Q: How does a binder grip a surface where a few nonpolar side chains lie among acidic groups and exposed backbone? It has to cover the oily parts without stranding polar groups away from water. The site in question belongs to NADH dehydrogenase subunit E from Roseobacteraceae, and the design is a helical minibinder of 87 residues.

Target sequence: MKRMMAAASAGLVLTLGACIAPPEGVNPEDVQEYKLAAASIGCEMATEADFQPVELQAGLTREQSTGITSYLLSKGEAERLPGGGVKLTTGACS

Starting binder: GFEEELERYFRELLKMMNELFRVLEERIREAEPGSERHKMLLKFKFIVTFFSDREVFARMIERRGRSRLRETAEQVRDMLRGMYAAI

Backbone model:
């Protein structure tokens, strides 16, 4: 009897492959600090300049900040603003 | 030591933030309610108010690293100068 269900481990692969991973060089604490920092300025980063206080407060580079923004957008925890910025919609910002 | 140096940098930044806050209050009164300029000014006031908290500054330094105190303080100063130029 051939049980081809050994590829049922593919369920784990599918789970991992379906999830958007955090960016390289970013741990879960960095994501939490980003969210707290965004909340501290009113949850909206309408312009590039609005990311500066977030990055300073959370201890992030612009590259890390950009990656976290994309990650949260992909998870539905942030949304685009009409003018091109982002607004967080989770945690203290919900 | 570190605590004395942190206090010295924060006190300098706080002077800048207090002056910026006064100008922001004036510009907010002049701006058309609901305009994009009015929204920007209110956000700047929110940011300046938050960064005026010593514990916020101290936590920021601990996250970034104590050895980066001067660098961090300079970056905050540059941000405040940028806000000043924009209003």
């Amino acid at each position: 009897m051939k049980r081809m269900m050994a590829a049922a481990s593919a369920g784990l692969v599918l789970t991992l492959g379906a999830c958007i991973a955090p960016p390289e060089g970013v741990n879960p604490e960095d994501v939490q600090e980003y969210k707290l920092a965004a909340a501290s300025i009113g949850c909206e980063m309408a312009t590039e300049a609005d990311f500066q206080p977030v990055e300073l407060q959370a201890g992030l580079t612009r590259e890390q900040s950009t990656g976290i923004t994309s990650y949260l957008l992909s998870k539905g925890e942030a949304e685009r603003l009409p003018g091109g910025g982002v607004k967080l919609t989770t945690g203290a910002c919900s | 030591g570190f605590e004395e140096e942190l206090e010295r940098y924060f006190r300098e930044l706080l002077k800048m933030m207090n002056e910026l806050f006064r100008v922001l209050e004036e510009r907010i009164r002049e701006a058309e309610p609901g305009s994009e300029r009015h929204k920007m000014l209110l956000k700047f006031k929110f940011i300046v108010t938050f960064f005026s908290d010593r514990e916020v500054f101290a936590r920021m330094i601990e996250r970034r690293g104590r050895s980066r105190l001067r660098e961090t303080a300079e970056q905050v100063r540059d941000m405040l100068r940028g806000m000043y130029a924009a209003i």

A: Every structure and binding outcome here is a prediction from models of the two proteins together, with nothing measured.

Q: What does Met79Gln do? In the binder's fourth helix, Met79 rests against the target's Gln52, Pro53 and Leu56.

A: It is predicted to impair binding. Gln79 keeps Pro53 and Leu56 but loses Gln52, while binder Phe50 and Phe51 part from target Ser40 and Pro53, respectively. A polar amide probably suits this largely nonpolar patch less well than a thioether.

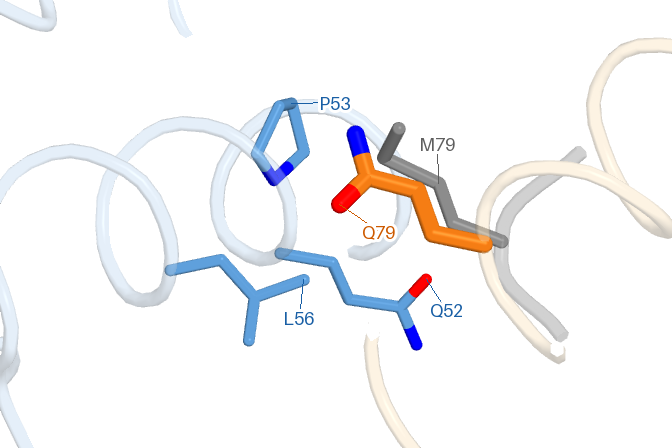
Met79Gln beside target Gln52, Pro53 and Leu56, with the old side chain gray, the new one orange and target residues blue. The close-ups each come from a single predicted structure, whose polar contacts are dashed; a bond that most other predictions lack is treated as absent in the text.

Q: Phe51, in the binder's second helix, also covers target Pro53 and Leu56. How does Phe51Val fare?

A: The variant is predicted to bind more weakly than the starting design. Val51 only grazes target Gln57, apparently too short to cover what the ring does.

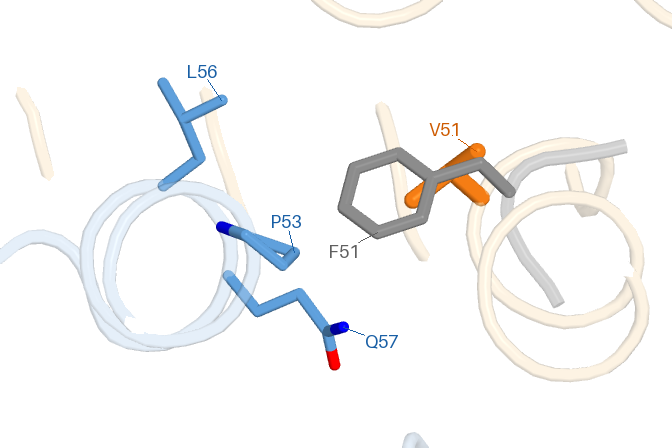
Phe51Val with target Pro53, Leu56 and Gln57.

Q: One turn away, binder Ile47 touches target Ile41 and Pro53. What about Ile47Phe?

A: The calculation disfavors it. Phe47 keeps Pro53 but trades Ile41 for target Leu56. Binder Phe50, Phe51 and Arg63 also lose their packing against target Ser40, Pro53 and Ala58, respectively, suggesting that the bulkier ring disturbs the surrounding fit.

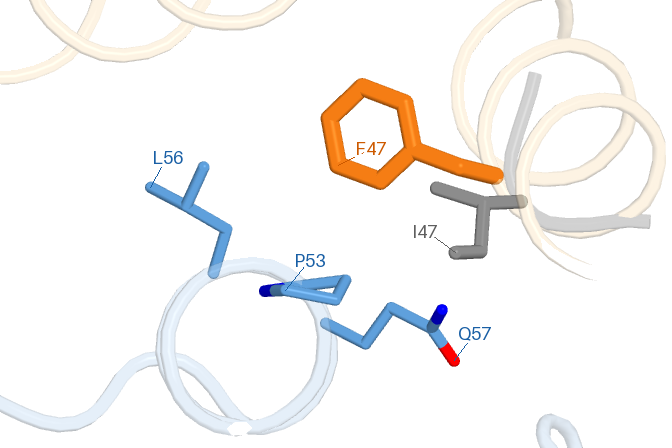
Ile47Phe near target Pro53, Leu56 and Gln57, with the old binder laid onto the new pose.

Q: And Phe51Ile, which replaces the ring over target Pro53 and Leu56 with a branched hydrocarbon?

A: Predicted affinity decreases. Ile51 meets only target Gln57, so nonpolar character alone seems insufficient without the ring's reach and shape.

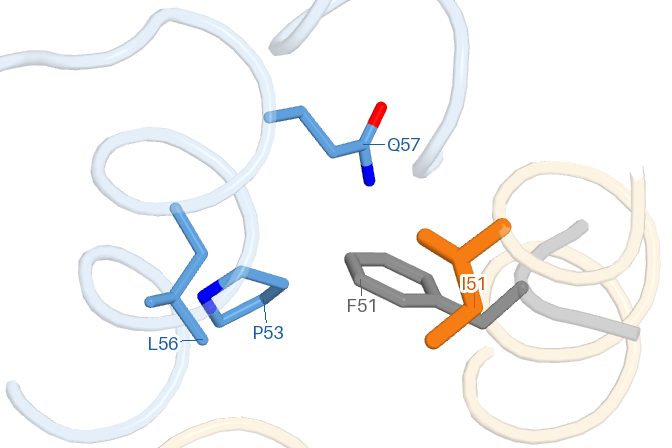
Phe51Ile with target Pro53, Leu56 and Gln57.

Q: What if that same ring gives way to a small hydroxyl side chain, in Phe51Ser?

A: This is also predicted to impair binding. Ser51 just brushes target Gln57, probably leaving the target's Pro53 and Leu56 less well covered.

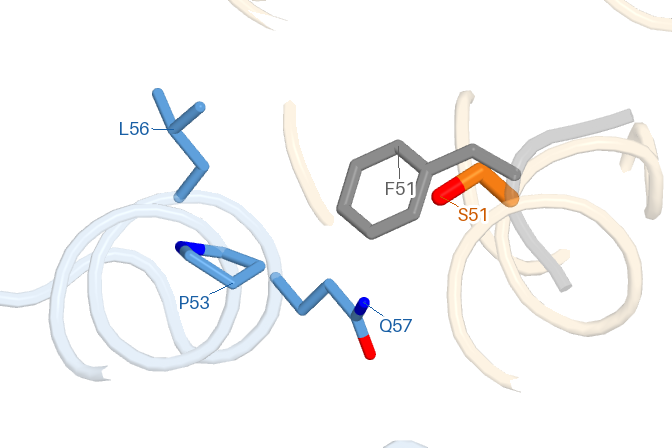
Phe51Ser with target Pro53, Leu56 and Gln57.

Q: In the binder's third helix, Arg64 lies against target Gly59. What follows from reversing its charge with Arg64Glu?

A: Predicted affinity decreases sharply. The binder has no reliable modeled placement, so new contacts cannot be assigned. Repulsion from an already acidic surface is one possible cause.

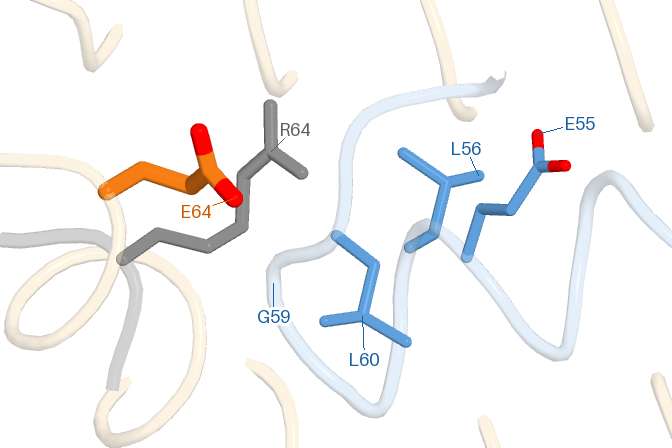
Arg64Glu with target Glu55, Leu56, Gly59 and Leu60.

Q: Val76, in the binder's fourth helix, makes glancing contact with target Leu56. How does Val76Arg compare?

A: It is predicted to be severely damaging, again without a dependable arrangement of the complex. There may be no room for a long, charged side chain here. The starting design remains the current lead.

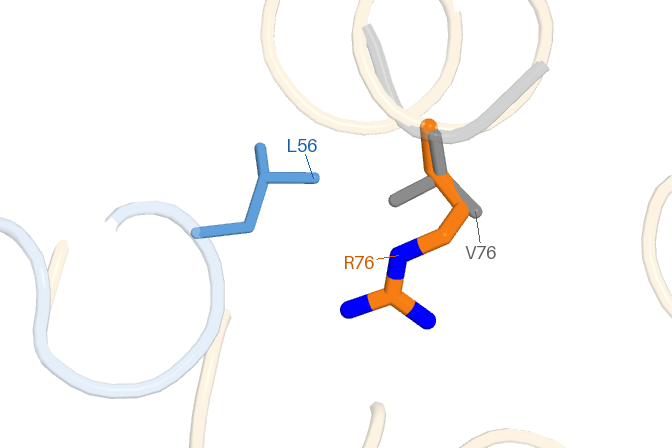
Val76Arg near target Leu56, with the variant laid onto the earlier design's pose.

Q: What about Arg64Asn, putting a neutral amide where the arginine meets target Gly59?

A: This variant is predicted to bind far more tightly and becomes the current lead. Asn64 exchanges the Gly59 contact for a hydrogen bond to the backbone of target Leu56. Its short side chain seems well placed to donate that bond, which a charged glutamate cannot do.

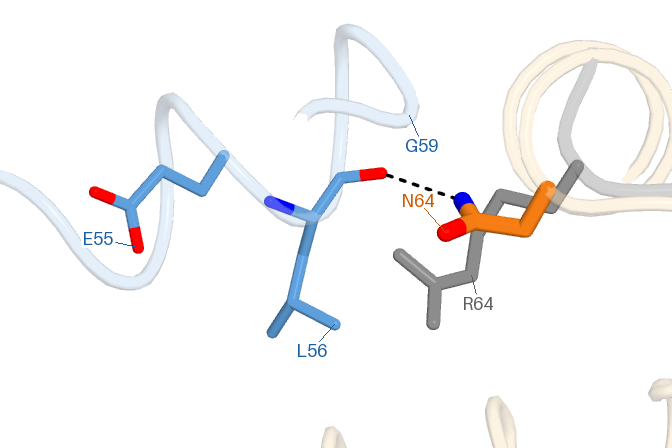
Arg64Asn with target Glu55, Leu56 and Gly59.

Q: With Asn64 carried forward, Phe46 in the binder's second helix leans on target Ile41. What does Phe46Gln do?

A: It is predicted to improve binding and joins the current lead. Gln46 still touches Ile41, while binder Lys43 gains a hydrogen bond to the Ile41 backbone and loses its salt bridge to target Asp50. Removing the ring may let this part of the helix settle more comfortably.

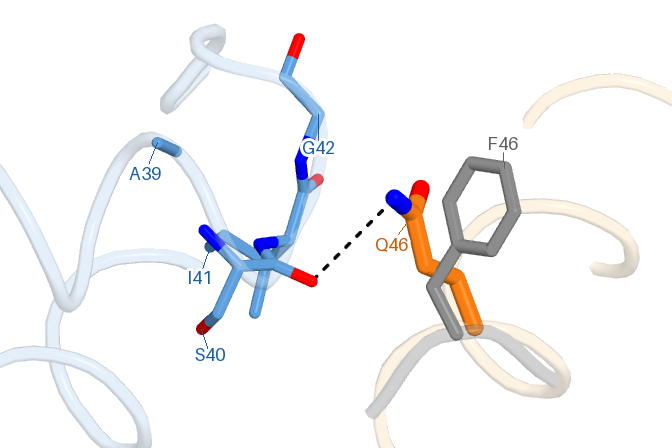
Phe46Gln with target Ala39, Ser40, Ile41 and Gly42.

Q: Suppose that glutamine beside target Ile41 is replaced with a positive residue, in Gln46Arg?

A: Predicted affinity is essentially unchanged, so Gln46 stays. Arg46 contacts target Ile41 and Gly42 and hydrogen bonds to the backbone of target Ala39. Binder Lys43 regains its Asp50 salt bridge but loses its Ile41 hydrogen bond, and the gains and costs may cancel.

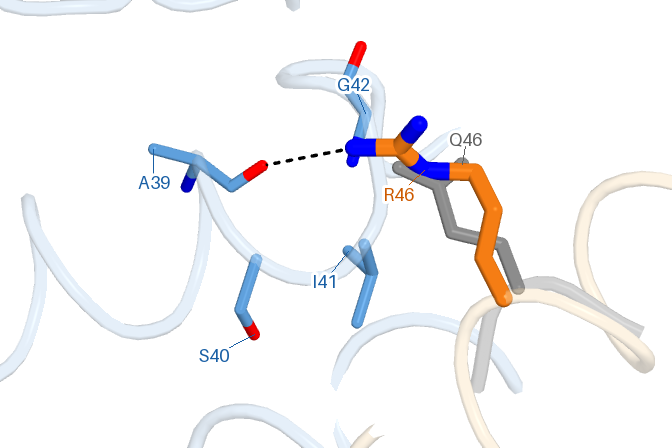
Gln46Arg with target Ala39, Ser40, Ile41 and Gly42.

Q: Lys43 itself, in the binder's second helix, hydrogen bonds to the backbone of target Ile41 and Glu44 and lies against Asp50. How does Lys43Trp fare?

A: The calculation strongly disfavors it. Trp43 keeps the Ile41 bond and touches target Glu44, Ala46 and Asp50, but the Glu44 bond disappears. Elsewhere, binder Arg59 pairs with target Glu33, and binder Phe51 leaves target Gln57. The new contacts probably cannot repay the loss of a hydrogen bond and a positive charge among acidic residues.

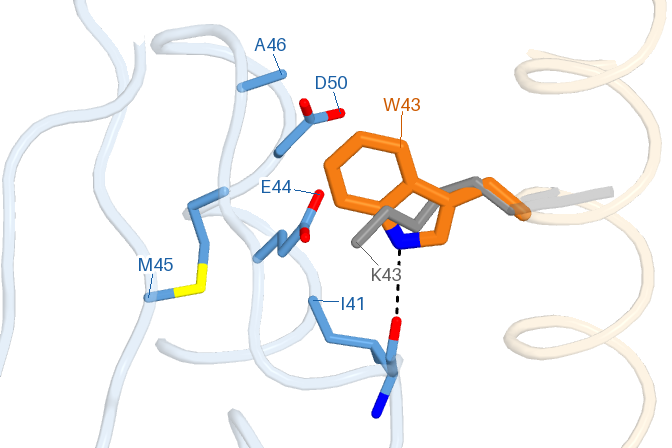
Lys43Trp with target Ile41, Glu44, Met45, Ala46 and Asp50.

Q: In the current lead, Phe51 sits against target Pro53 and Gln57. What happens with Phe51Lys?

A: The variant is predicted to bind far more weakly. Lys51 forms a salt bridge with target Glu33, and the binder shifts. Among the changes, binder Met40 reaches target Ala49, while binder Met60 and Arg63 lose target Leu56 and Glu33, respectively. As with the other substitutions here, losing the ring is the likely cost, perhaps compounded by the charge drawing the binder out of position.

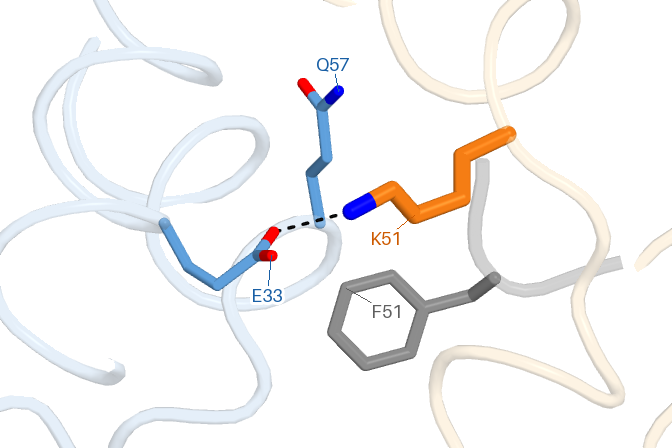
Phe51Lys near target Glu33 and Gln57, with the old binder laid onto the new pose.

Q: And Met79Ala, shortening the binder side chain that spans target Gln52, Pro53 and Leu56?

A: Predicted affinity decreases steeply. Ala79 scarcely reaches Gln52, although binder Lys43 adds contact with target Ile41 and a salt bridge to Asp50. Together with Met79Gln, this suggests that the position needs both length and nonpolar character.

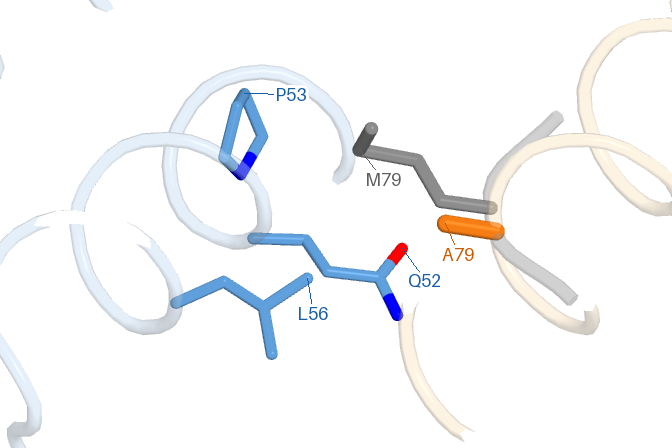
Met79Ala with target Gln52, Pro53 and Leu56.

Q: Met40, in the binder's second helix, has no consistent partner on the target. What does Met40Leu do?

A: It is predicted to be tolerated, with no clear gain, and is not carried forward. Leu40 makes no lasting target contact either, which probably explains the indifference.

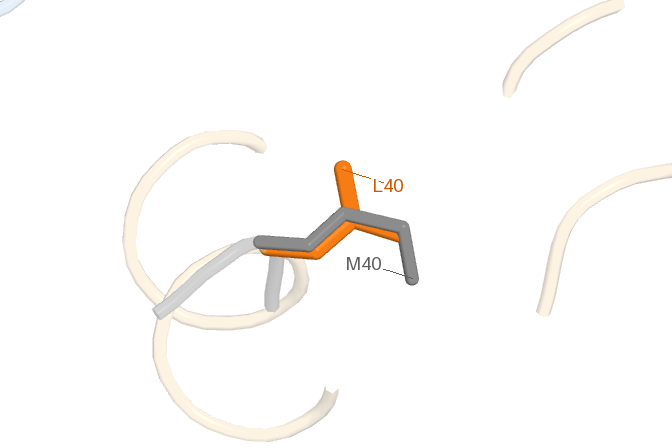
Met40Leu, with no target residue close enough to be drawn.

Q: Farther along that helix, binder Phe50 touches target Ser40 and Gln57. What about Phe50Val?

A: The substitution is predicted to be advantageous and enters the current lead. Val50 keeps only Ser40, but binder Phe51 now reaches target Leu56, binder Val56 meets target Gln57, and binder Arg59 forms a salt bridge with target Glu33. The smaller side chain plausibly lets its neighbors approach more closely.

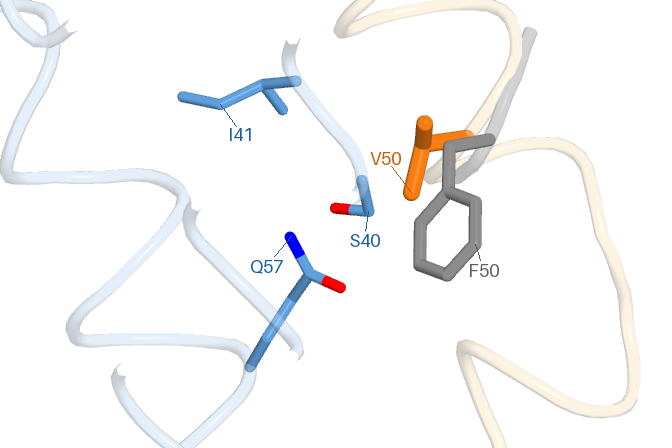
Phe50Val with target Ser40, Ile41 and Gln57.

Q: Binder Gln46 still rests on target Ile41. How does the nonpolar alternative, Gln46Leu, compare?

A: Predicted binding is about the same, and Gln46 is retained. Leu46 likewise touches Ile41. Since leucine and arginine each match glutamine, the earlier gain probably owes more to removing phenylalanine than to adding an amide.

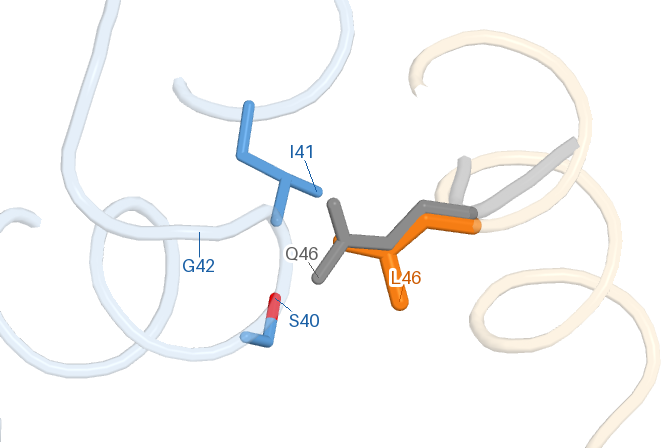
Gln46Leu with target Ser40, Ile41 and Gly42.

Q: Which design comes out best overall?

A: The variant carrying Phe46Gln/Phe50Val/Arg64Asn, which is predicted to bind far more tightly than the starting design and has a confidently modeled interface.

Its sequence: GFEEELERYFRELLKMMNELFRVLEERIREAEPGSERHKMLLKFKQIVTVFSDREVFARMIERNGRSRLRETAEQVRDMLRGMYAAI

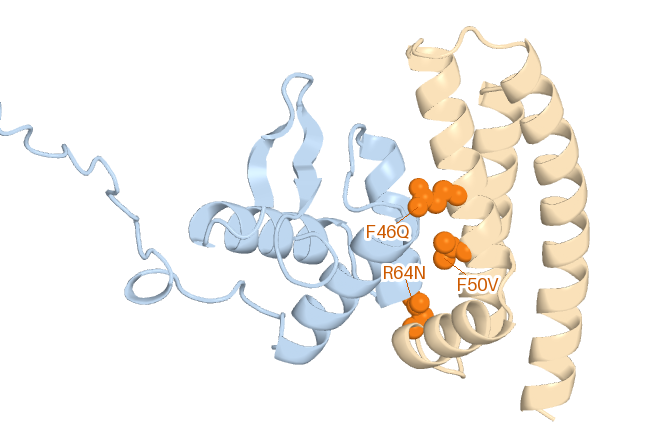
The whole final complex, with the target pale blue, the binder pale orange and the side chains that differ from the start as orange spheres.

Q: What does this target want from a binder?

A: The predictions favor nonpolar cover over the target's Ile41, Pro53 and Leu56. On the binder, that means isoleucine at 47, an aromatic ring at 51 and a long, nonpolar methionine at 79. Binder Val56, Met60 and Gln75 add contacts around target Leu56 and Gln57, though no variant tests them.

Around this core, the calculation favors hydrogen bonds to the target's backbone, from lysine at binder position 43 and a short, neutral asparagine at 64. Binder Arg59 pairs with target Glu33, and binder Arg63 with target Glu29 and Asp30, though their individual contributions are untested. Valine is preferred to phenylalanine at binder position 50, while 46 accepts glutamine, arginine or leucine.

On the binder, the predictions argue against phenylalanine at 46, 47 or 50, tryptophan at 43, glutamate at 64, arginine at 76, and giving up Phe51 or Met79. They suggest judging any new salt bridge or larger side chain by what it does to the fit of the whole interface.